# Minibinder variants against a Peptoniphilaceae thioesterase family protein

Target sequence: MQENFTDSVKKTSYSRAFFTHATLPTDLNEGGTVYGARLLEWADNLAGVVAIKHRRGSVTTASFDSFDFLNPIRLGDFIFGEAYISGVGAKSMEIFVKFIGENSVTGDRYLAAMAFITYAALDLKDGETLPKIEGETEDEIRFIADYEKRRAKIKERRERNKDLESRIDLYAI

Starting binder sequence: GKEEIIKEIGQIFGFDPYEENNAAVEFIAAKLLDIMEAGDEEKFEFYLMWFGVESEEKRERLKELVVKLFS

Computed backbone of the complex, before any changes:
């Protein structure tokens, strides 16, 4: 049974996306670890797939809300990414992304990076809002339940950044 | 303009110039500004290593651009 777009509820599995990549020499800096830029590019691409699936239309990256660099990924390691919606507003979606590294010889795994990225839905009709989201795992349920708390932190950071902008010494350099 | 500054920062960080990376570049640039304001040299070096920014020339240019972006 299908409800209209604005009133529908989607489970996190509806839009979930995965990434699998074996490290290439072009991914690595001289120290033999994956560039941070690659991780951000991969995270945004993965989050974009999730956002497009939930929106089923035009979307755009609104912001990177957090990105934690936890453990370097080295030459020869596998990289596994997973992304799913962690919160939904009327016209925006927050996506959680994680990257797991795996030593290709031993199979040992480590958490390489995590991110929260906000996407905006484009070209919604007047009065139209995004489908609601429902978590399926304990982590997903907790992330969705805590979404408003994370939004509050983003707003607080934005207000602090505006204050910082007004105080920057334009003549120090 | 600001778009040109973001593009140059993105090139220094190694982002693909043919992809739309403005949000990611602005995010990292804002993090670096906070780190510079705090004087946290260890965290600054941590980020530069992650992004492969090794030359002193690129390092100094990056500092200039980050300040200019948020001015």
């Amino acid at each position: 049974m299908q409800e209209n777009f604005t009133d529908s509820v989607k489970k996190t599995s509806y839009s979930r996306a995965f990434f699998t990549h074996a490290t290439l020499p072009t991914d690595l800096n001289e120290g033999g670890t994956v560039y941070g830029a690659r991780l951000l590019e991969w995270a945004d691409n993965l989050a974009g797939v999730v956002a497009i699936k939930h929106r089923r239309g035009s979307v755009t990256t609104a912001s990177f809300d957090s990105f934690d660099f936890l453990n370097p990924i080295r030459l020869g390691d596998f990289i596994f990414g997973e992304a799913y919606i962690s919160g939904v507003g009327a016209k925006s979606m927050e996506i959680f992304v994680k990257f797991i590294g795996e030593n290709s010889v031993t199979g040992d795994r480590y958490l390489a990076a995590m991110a929260f990225i906000t996407y905006a839905a484009l070209d919604l009709k007047d009065g139209e809002t995004l489908p609601k989201i429902e978590g399926e795992t304990e982590d997903e349920i907790r992330f969705i339940a805590d979404y408003e708390k994370r939004r509050a932190k983003i707003k607080e950071r934005r207000e602090r950044n505006k204050d910082l902008e007004s105080r920057i010494d334009l003549y120090a350099i | 303009g600001k778009e040109e500054i973001i593009k140059e920062i993105g090139q220094i960080f190694g982002f693909d110039p043919y992809e739309e990376n403005n949000a990611a570049v602005e995010f990292i640039a804002a993090k670096l500004l906070d780190i510079m304001e705090a004087g946290d040299e260890e965290k600054f070096e941590f980020y530069l290593m992650w992004f492969g920014v090794e030359s002193e020339e690129k390092r100094e240019r990056l500092k200039e651009l980050v300040v200019k972006l948020f001015s």

All structures and binding effects described here are predicted by computation, not measured in a laboratory.

## Around the target's Gly36–Glu41 helix

The first step changes the binder's aspartate 16 to arginine, at a loop position whose backbone hydrogen-bonds to the target's Glu41. The mutation is predicted to improve binding, and this variant becomes the parent sequence. Arg16 keeps the bond, forms a salt bridge with Glu41, and lies against both Glu41 and the target's like-charged Arg38. The binder's Asn21 also settles against Glu41. Added packing and the removal of an acid beside Glu41 probably account for the gain.

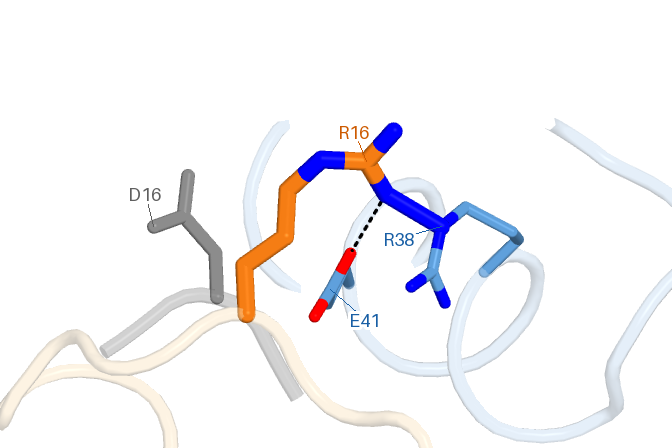
Aspartate 16 to arginine beside Arg38 and Glu41, with the old side chain gray, the new one orange and target residues blue. Here and below, any dashes link polar atoms that lie close in one sampled model; some don't hold up in repeat predictions, and the text doesn't count them.

Next come phenylalanine 27 to valine and phenylalanine 51 to tyrosine. Phe27, in the binder's second helix, covers the target strand from Phe64 to Phe67, while Phe51, in the third, contacts the target's Gly36, Ala37, Leu40 and Phe69. A much weaker binder is expected, and no reliable complex emerges. Valine may be too short for the strand, or the hydroxyl may suit the nonpolar patch poorly.

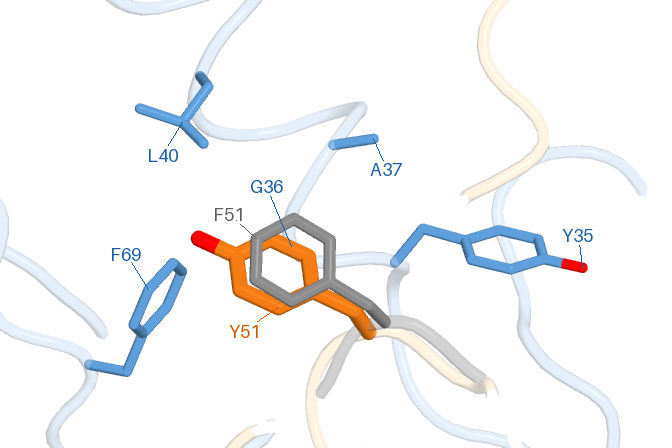
Phenylalanine 51 to tyrosine, overlaid on the parent's pose near the target's Ala37, Leu40 and Phe69.

The third step combines phenylalanine 13 to arginine with asparagine 21 to glycine. Phe13, in the first helix, grazes the target's Tyr35 and Ala37, and Asn21, in the second, hydrogen-bonds to its Glu41. The pair is predicted to be very damaging and leaves the binder's placement uncertain. Glycine cannot make a side-chain bond and may loosen the helix, though either mutation could be responsible.

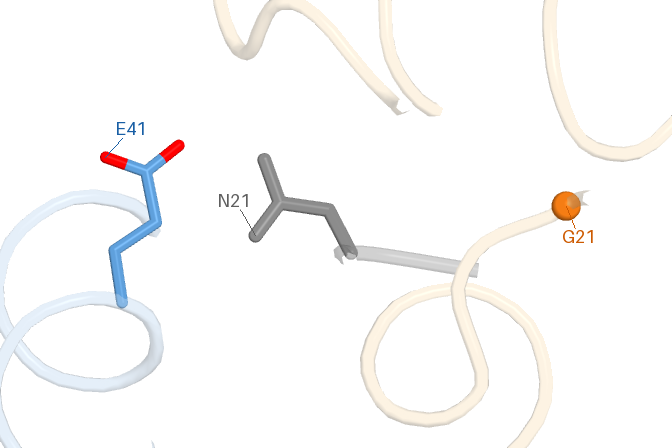
Asparagine 21 to glycine, overlaid on the parent's pose beside the target's Glu41.

Arginine 16 to aspartate is paired with glutamate 54 to serine. Arg16 bridges to the target's Glu41, and the loop residue Glu54 sits near another acid, the target's Glu30. This is predicted to impair binding. Ser54 gains a hydrogen bond to Glu30, but that apparently cannot offset an acid at position 16 and the lost packing of Arg16 and Asn21.

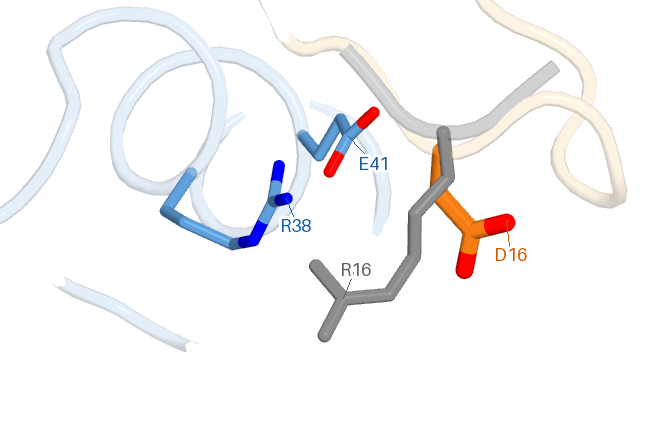
Arginine 16 to aspartate beside the target's Arg38 and Glu41.

Two loop neighbours change together, phenylalanine 15 to lysine and arginine 16 to asparagine. Phe15 rests on the target's Ala37, Leu40 and Glu41, and Arg16 on its Arg38 and Glu41. The variant is expected to be a far weaker binder, with no dependable binding mode. A charge on a partly nonpolar surface is a plausible cause, alongside the shorter side chain at 16.

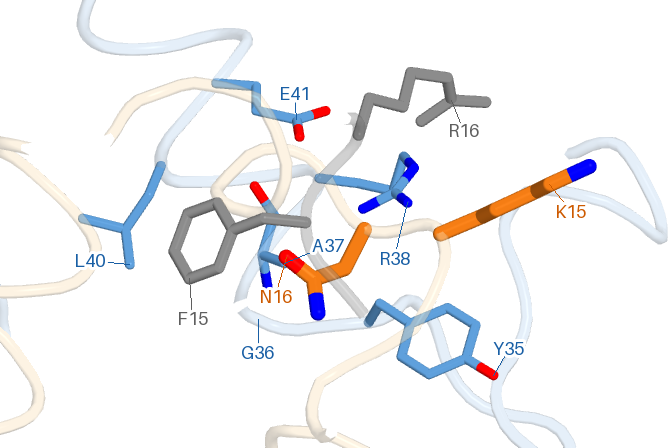
Phenylalanine 15 to lysine and arginine 16 to asparagine, overlaid on the parent's pose near the target's Ala37, Arg38, Leu40 and Glu41.

Phenylalanine 15 to tyrosine alters the same helix-contacting ring, together with glycine 52 to serine in a loop that brushes the target's Asn29 and Tyr35. Binding is predicted to be severely impaired, and the binder cannot be placed with confidence. There may be no room for the tyrosine hydroxyl, or the loop may need glycine's flexibility.

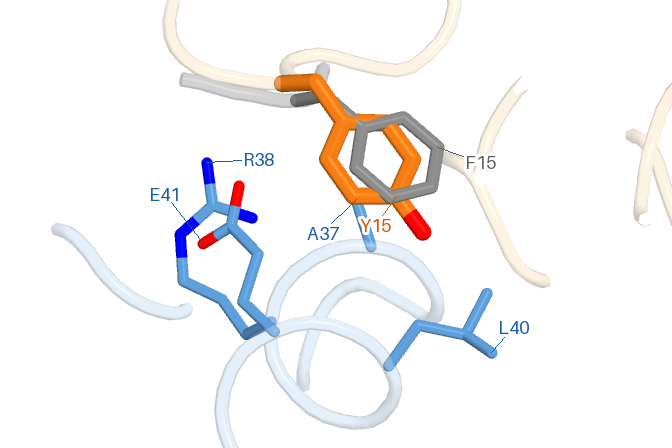
Phenylalanine 15 to tyrosine, overlaid on the parent's pose near the target's Ala37, Leu40 and Glu41.

The following step makes phenylalanine 15 to leucine, against the target helix, and alanine 24 to glycine, against the target's Phe64. It is predicted to be highly damaging, with no trustworthy pose. Both mutations remove nonpolar surface, which probably loosens the fit.

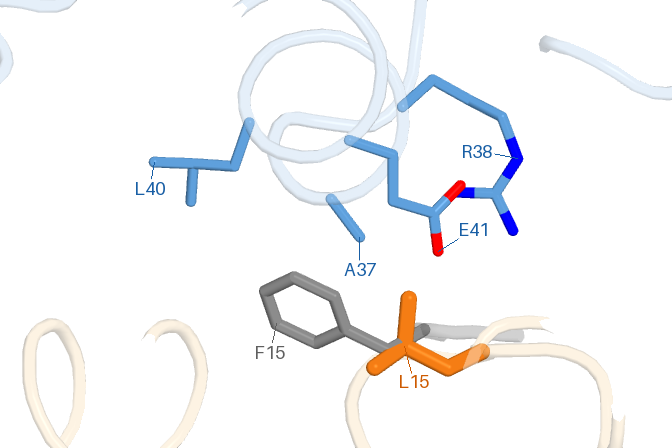
Phenylalanine 15 to leucine, overlaid on the parent's pose near the target's Ala37, Leu40 and Glu41.

## The target's strand residues and nearby loops

Phenylalanine 27 to tyrosine comes with methionine 49 to phenylalanine. Phe27 lies along the target strand, and Met49, in the third helix, makes a backbone hydrogen bond to the target's Asn29. The mutations are predicted to be tolerated without clear gain, so the parent sequence stays. Tyr27 loses contact with the target's Asp65 but bonds to its Phe67 backbone, while Phe49 keeps the Asn29 bond and reaches the target's Pro72. Retaining a ring at 27 seems to preserve most of the packing.

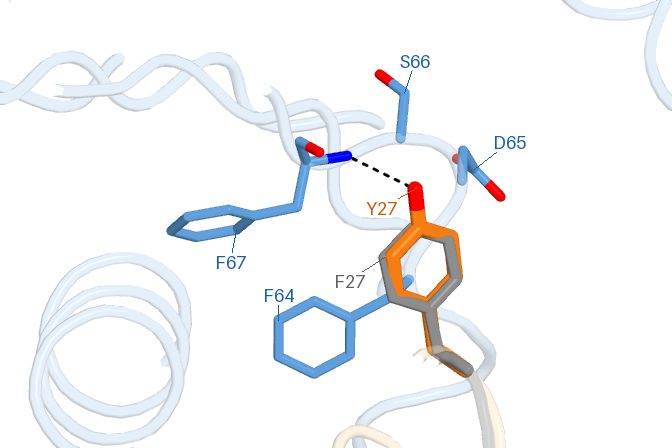
Phenylalanine 27 to tyrosine along the target's Phe64 to Phe67.

Methionine 49 to phenylalanine appears again, now with phenylalanine 46 to tyrosine, at a third-helix position that leans on the target's Phe69. Predicted binding is essentially unchanged, and neither mutation is kept. Tyr46 trades that packing for a hydrogen bond to the Phe69 backbone, and Phe49 touches the target's Thr33 and Pro72. The new contacts appear to bring no net benefit.

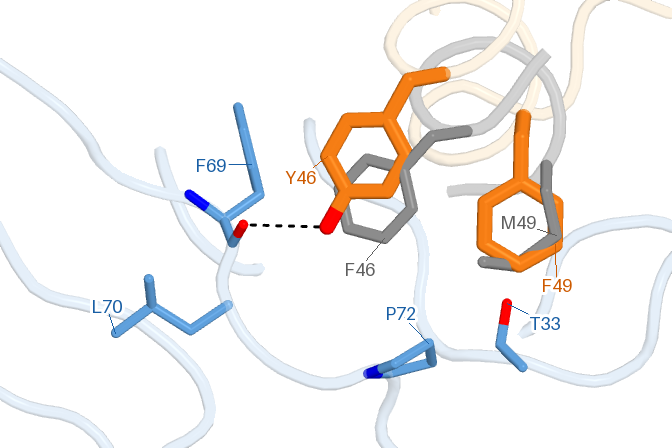
Methionine 49 to phenylalanine and phenylalanine 46 to tyrosine near the target's Thr33, Phe69, Leu70 and Pro72.

The next step replaces two acids, glutamate 20 to arginine and glutamate 54 to tyrosine. Glu20, in the second helix, skims the target's Asp44, and Glu54 lies near its Glu30. The result is expected to be a much stronger binder and becomes the parent sequence. Tyr54 rests on the target's Glu30 and Gly31, while Arg20 only brushes its Asp44 and Asn45. Reduced repulsion and the new ring contact are likely reasons, though the two mutations' shares are unknown.

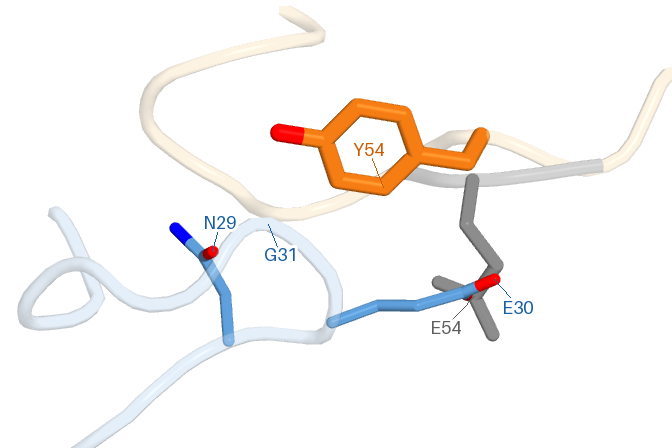
Glutamate 54 to tyrosine beside the target's Asn29, Glu30 and Gly31.

Alanine 23 to isoleucine is then combined with phenylalanine 46 to tyrosine. Ala23, in the second helix, hardly reaches the target's Phe64, and Phe46 contacts its Phe69. The pair is predicted to be advantageous, and both are carried forward. Ile23 fits against the target's Thr61, Ala62 and Phe64, and the binder's Phe27 picks up contact with Asp65 on that strand. Tyr46 stays against the target's Phe69 and bonds to the backbone of both Phe69 and Leu70. Since Tyr46 brings no gain alongside Phe49, isoleucine's added nonpolar bulk may matter more, but no step isolates it.

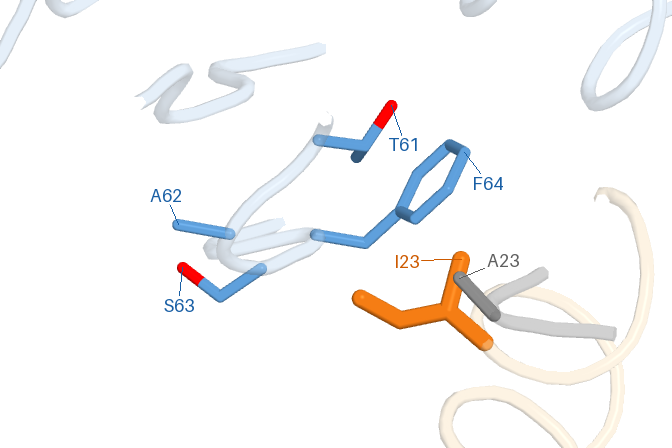
Alanine 23 to isoleucine beside the target's Thr61 to Phe64.

## The binder's second helix and the loop before it

Asparagine 21 to arginine, made alone, replaces a side chain that touches and hydrogen-bonds to the target's Glu41. A weaker binder is expected. Arg21 finds no stable contact, Arg16 loses its packing against Glu41, and Ile23 slips off the target's Ala62. A short polar group seems to fit here better than a long one, even one of complementary charge.

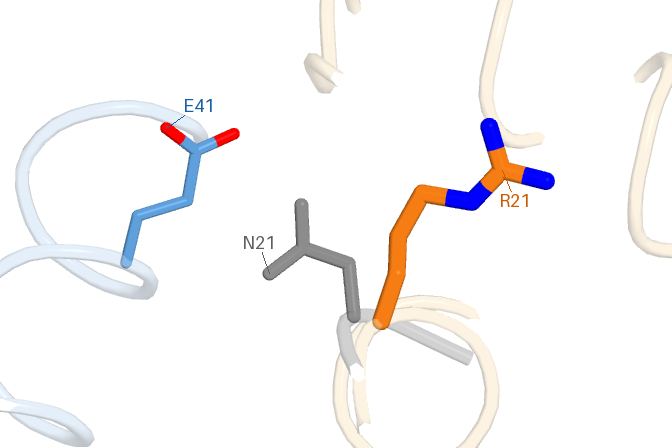
Asparagine 21 to arginine beside the target's Glu41.

Arginine 20 to valine accompanies phenylalanine 27 to leucine. Arg20 makes glancing contact with the target's Asp44, whereas Phe27 spans its Phe64 to Phe67. This step is predicted to impair binding greatly. Leu27 reaches only Phe64, and Val20 grazes the target's Asp44 and Thr61. Ile23 shifts from the target's Ala62 to Ser63, Ala24 meets its Leu40, and Tyr54 bonds to its Gly31 backbone. These additions probably cannot replace the ring's broad cover of the strand, though losing Arg20 may also count.

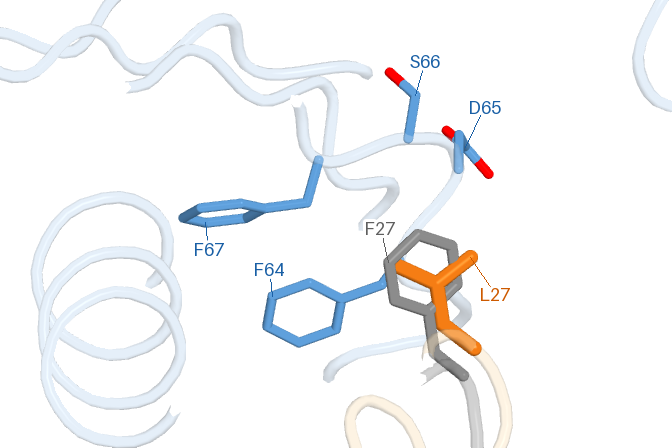
Phenylalanine 27 to leucine along the target's Phe64 to Phe67.

Phenylalanine 15 to leucine is now paired with isoleucine 23 to asparagine. Phe15 sits on the target's Ala37, Leu40 and Glu41, and Ile23 on its Thr61, Ala62 and Phe64. The combination is predicted to be severely damaging, and no convincing complex results. It plausibly weakens two nonpolar contacts at once.

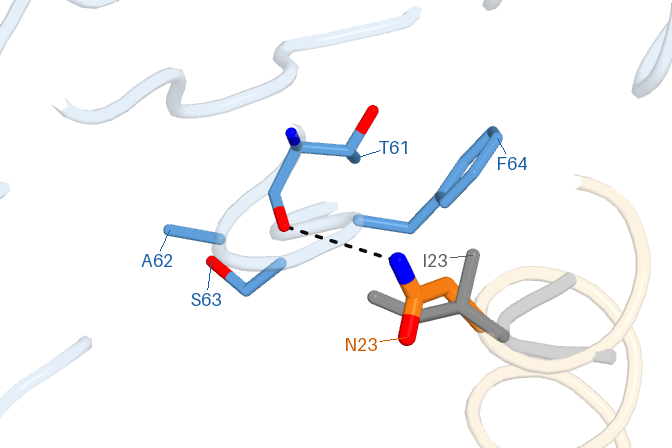
Isoleucine 23 to asparagine, overlaid on the parent's pose beside the target's Thr61 to Phe64.

## The target's Asn29–Gly31 loop and the adjoining helix

Methionine 49 to leucine is made with tyrosine 54 to alanine. Met49 touches the target's Pro72 and bonds to its Asn29, while Tyr54 covers its Glu30 and Gly31. The variant is expected to be a weaker binder. Leu49 keeps the backbone bond but loses Pro72, and Ala54 scarcely reaches Glu30, so reduced packing on these loops is the likely cost.

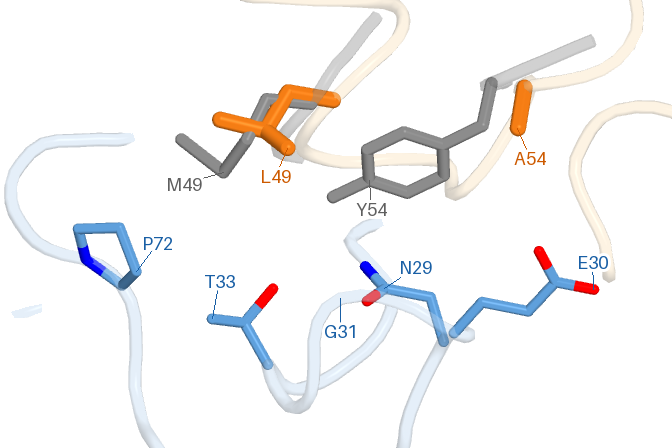
Methionine 49 to leucine and tyrosine 54 to alanine near the target's Asn29, Glu30, Gly31 and Pro72.

Arginine 16 to glutamate and arginine 20 to serine change the residues facing the target's Glu41 and Asp44, respectively. They are predicted to impair binding sharply, leaving the pose unresolved. Removing two positive charges and setting an acid beside Glu41 probably creates repulsion.

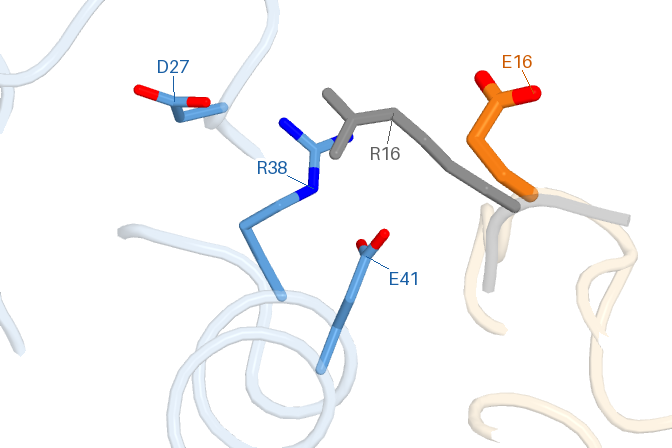
Arginine 16 to glutamate, overlaid on the parent's pose near the target's Asp27, Arg38 and Glu41.

Phenylalanine 51 to leucine is a single mutation at the contact with the target's Gly36, Ala37, Leu40 and Phe69. A far weaker binder is expected, with no reliable placement. Leucine is also hydrophobic, so this site seems to need the ring's size and flat shape.

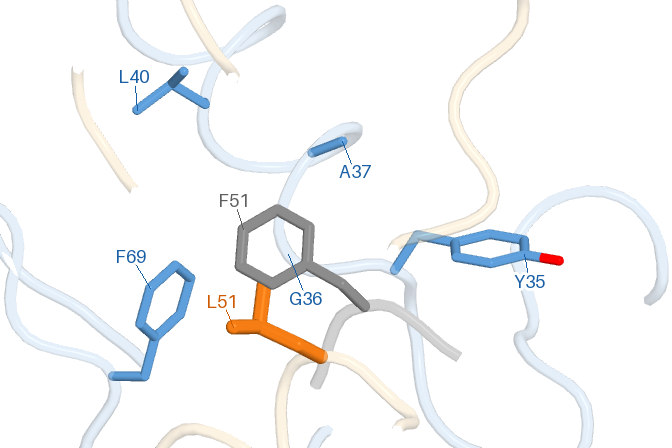
Phenylalanine 51 to leucine, overlaid on the parent's pose near the target's Ala37, Leu40 and Phe69.

Arginine 16 to tyrosine replaces the residue that lies on the target's Arg38 and forms a salt bridge with its Glu41. The mutation is predicted to be tolerated, with binding about the same, and the parent sequence is retained. Tyr16 keeps the backbone bond and contacts both residues. This suggests that packing without a negative charge matters more than the salt bridge.

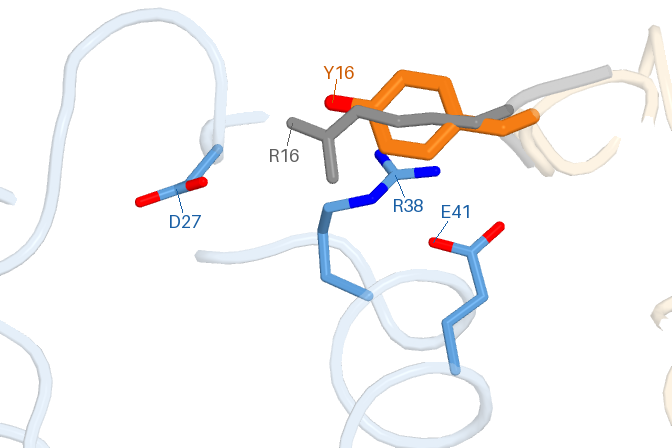
Arginine 16 to tyrosine near the target's Asp27, Arg38 and Glu41.

## The whole interface

The best-ranked design carries aspartate 16 to arginine, glutamate 20 to arginine, alanine 23 to isoleucine, phenylalanine 46 to tyrosine and glutamate 54 to tyrosine. It is expected to be a much stronger binder than the starting design, and its interface is modelled with confidence.

Final binder sequence: GKEEIIKEIGQIFGFRPYERNNIAVEFIAAKLLDIMEAGDEEKFEYYLMWFGVYSEEKRERLKELVVKLFS

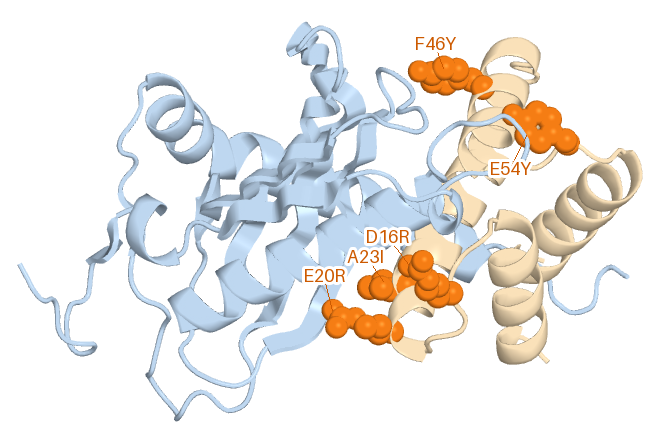
The final complex, with the target pale blue, the binder pale orange and side chains that differ from the start as orange spheres.

The predictions favor an aromatic core on the binder: phenylalanine at 15 and 51 against the target's Ala37 and Leu40, and phenylalanine or tyrosine at 27 along its Phe64 to Phe67. Of these, only position 51 is varied alone. The binder's Ile28, Tyr47 and Trp50 also gather around the target's Phe69, but are never mutated.

Around that core, the favored binder has arginine or tyrosine at 16 and asparagine at 21, both facing the target's Glu41. Isoleucine at 23 with tyrosine at 46, and arginine at 20 with tyrosine at 54, are each favored as pairs.

The predictions argue against acids facing the target's Glu30, Glu41 and Asp44, against arginine at 21, and against aliphatic or charged replacements for the core rings. Tyrosine at 15 or 51 and glycine in the second helix are also best avoided, although that evidence comes only from paired mutations.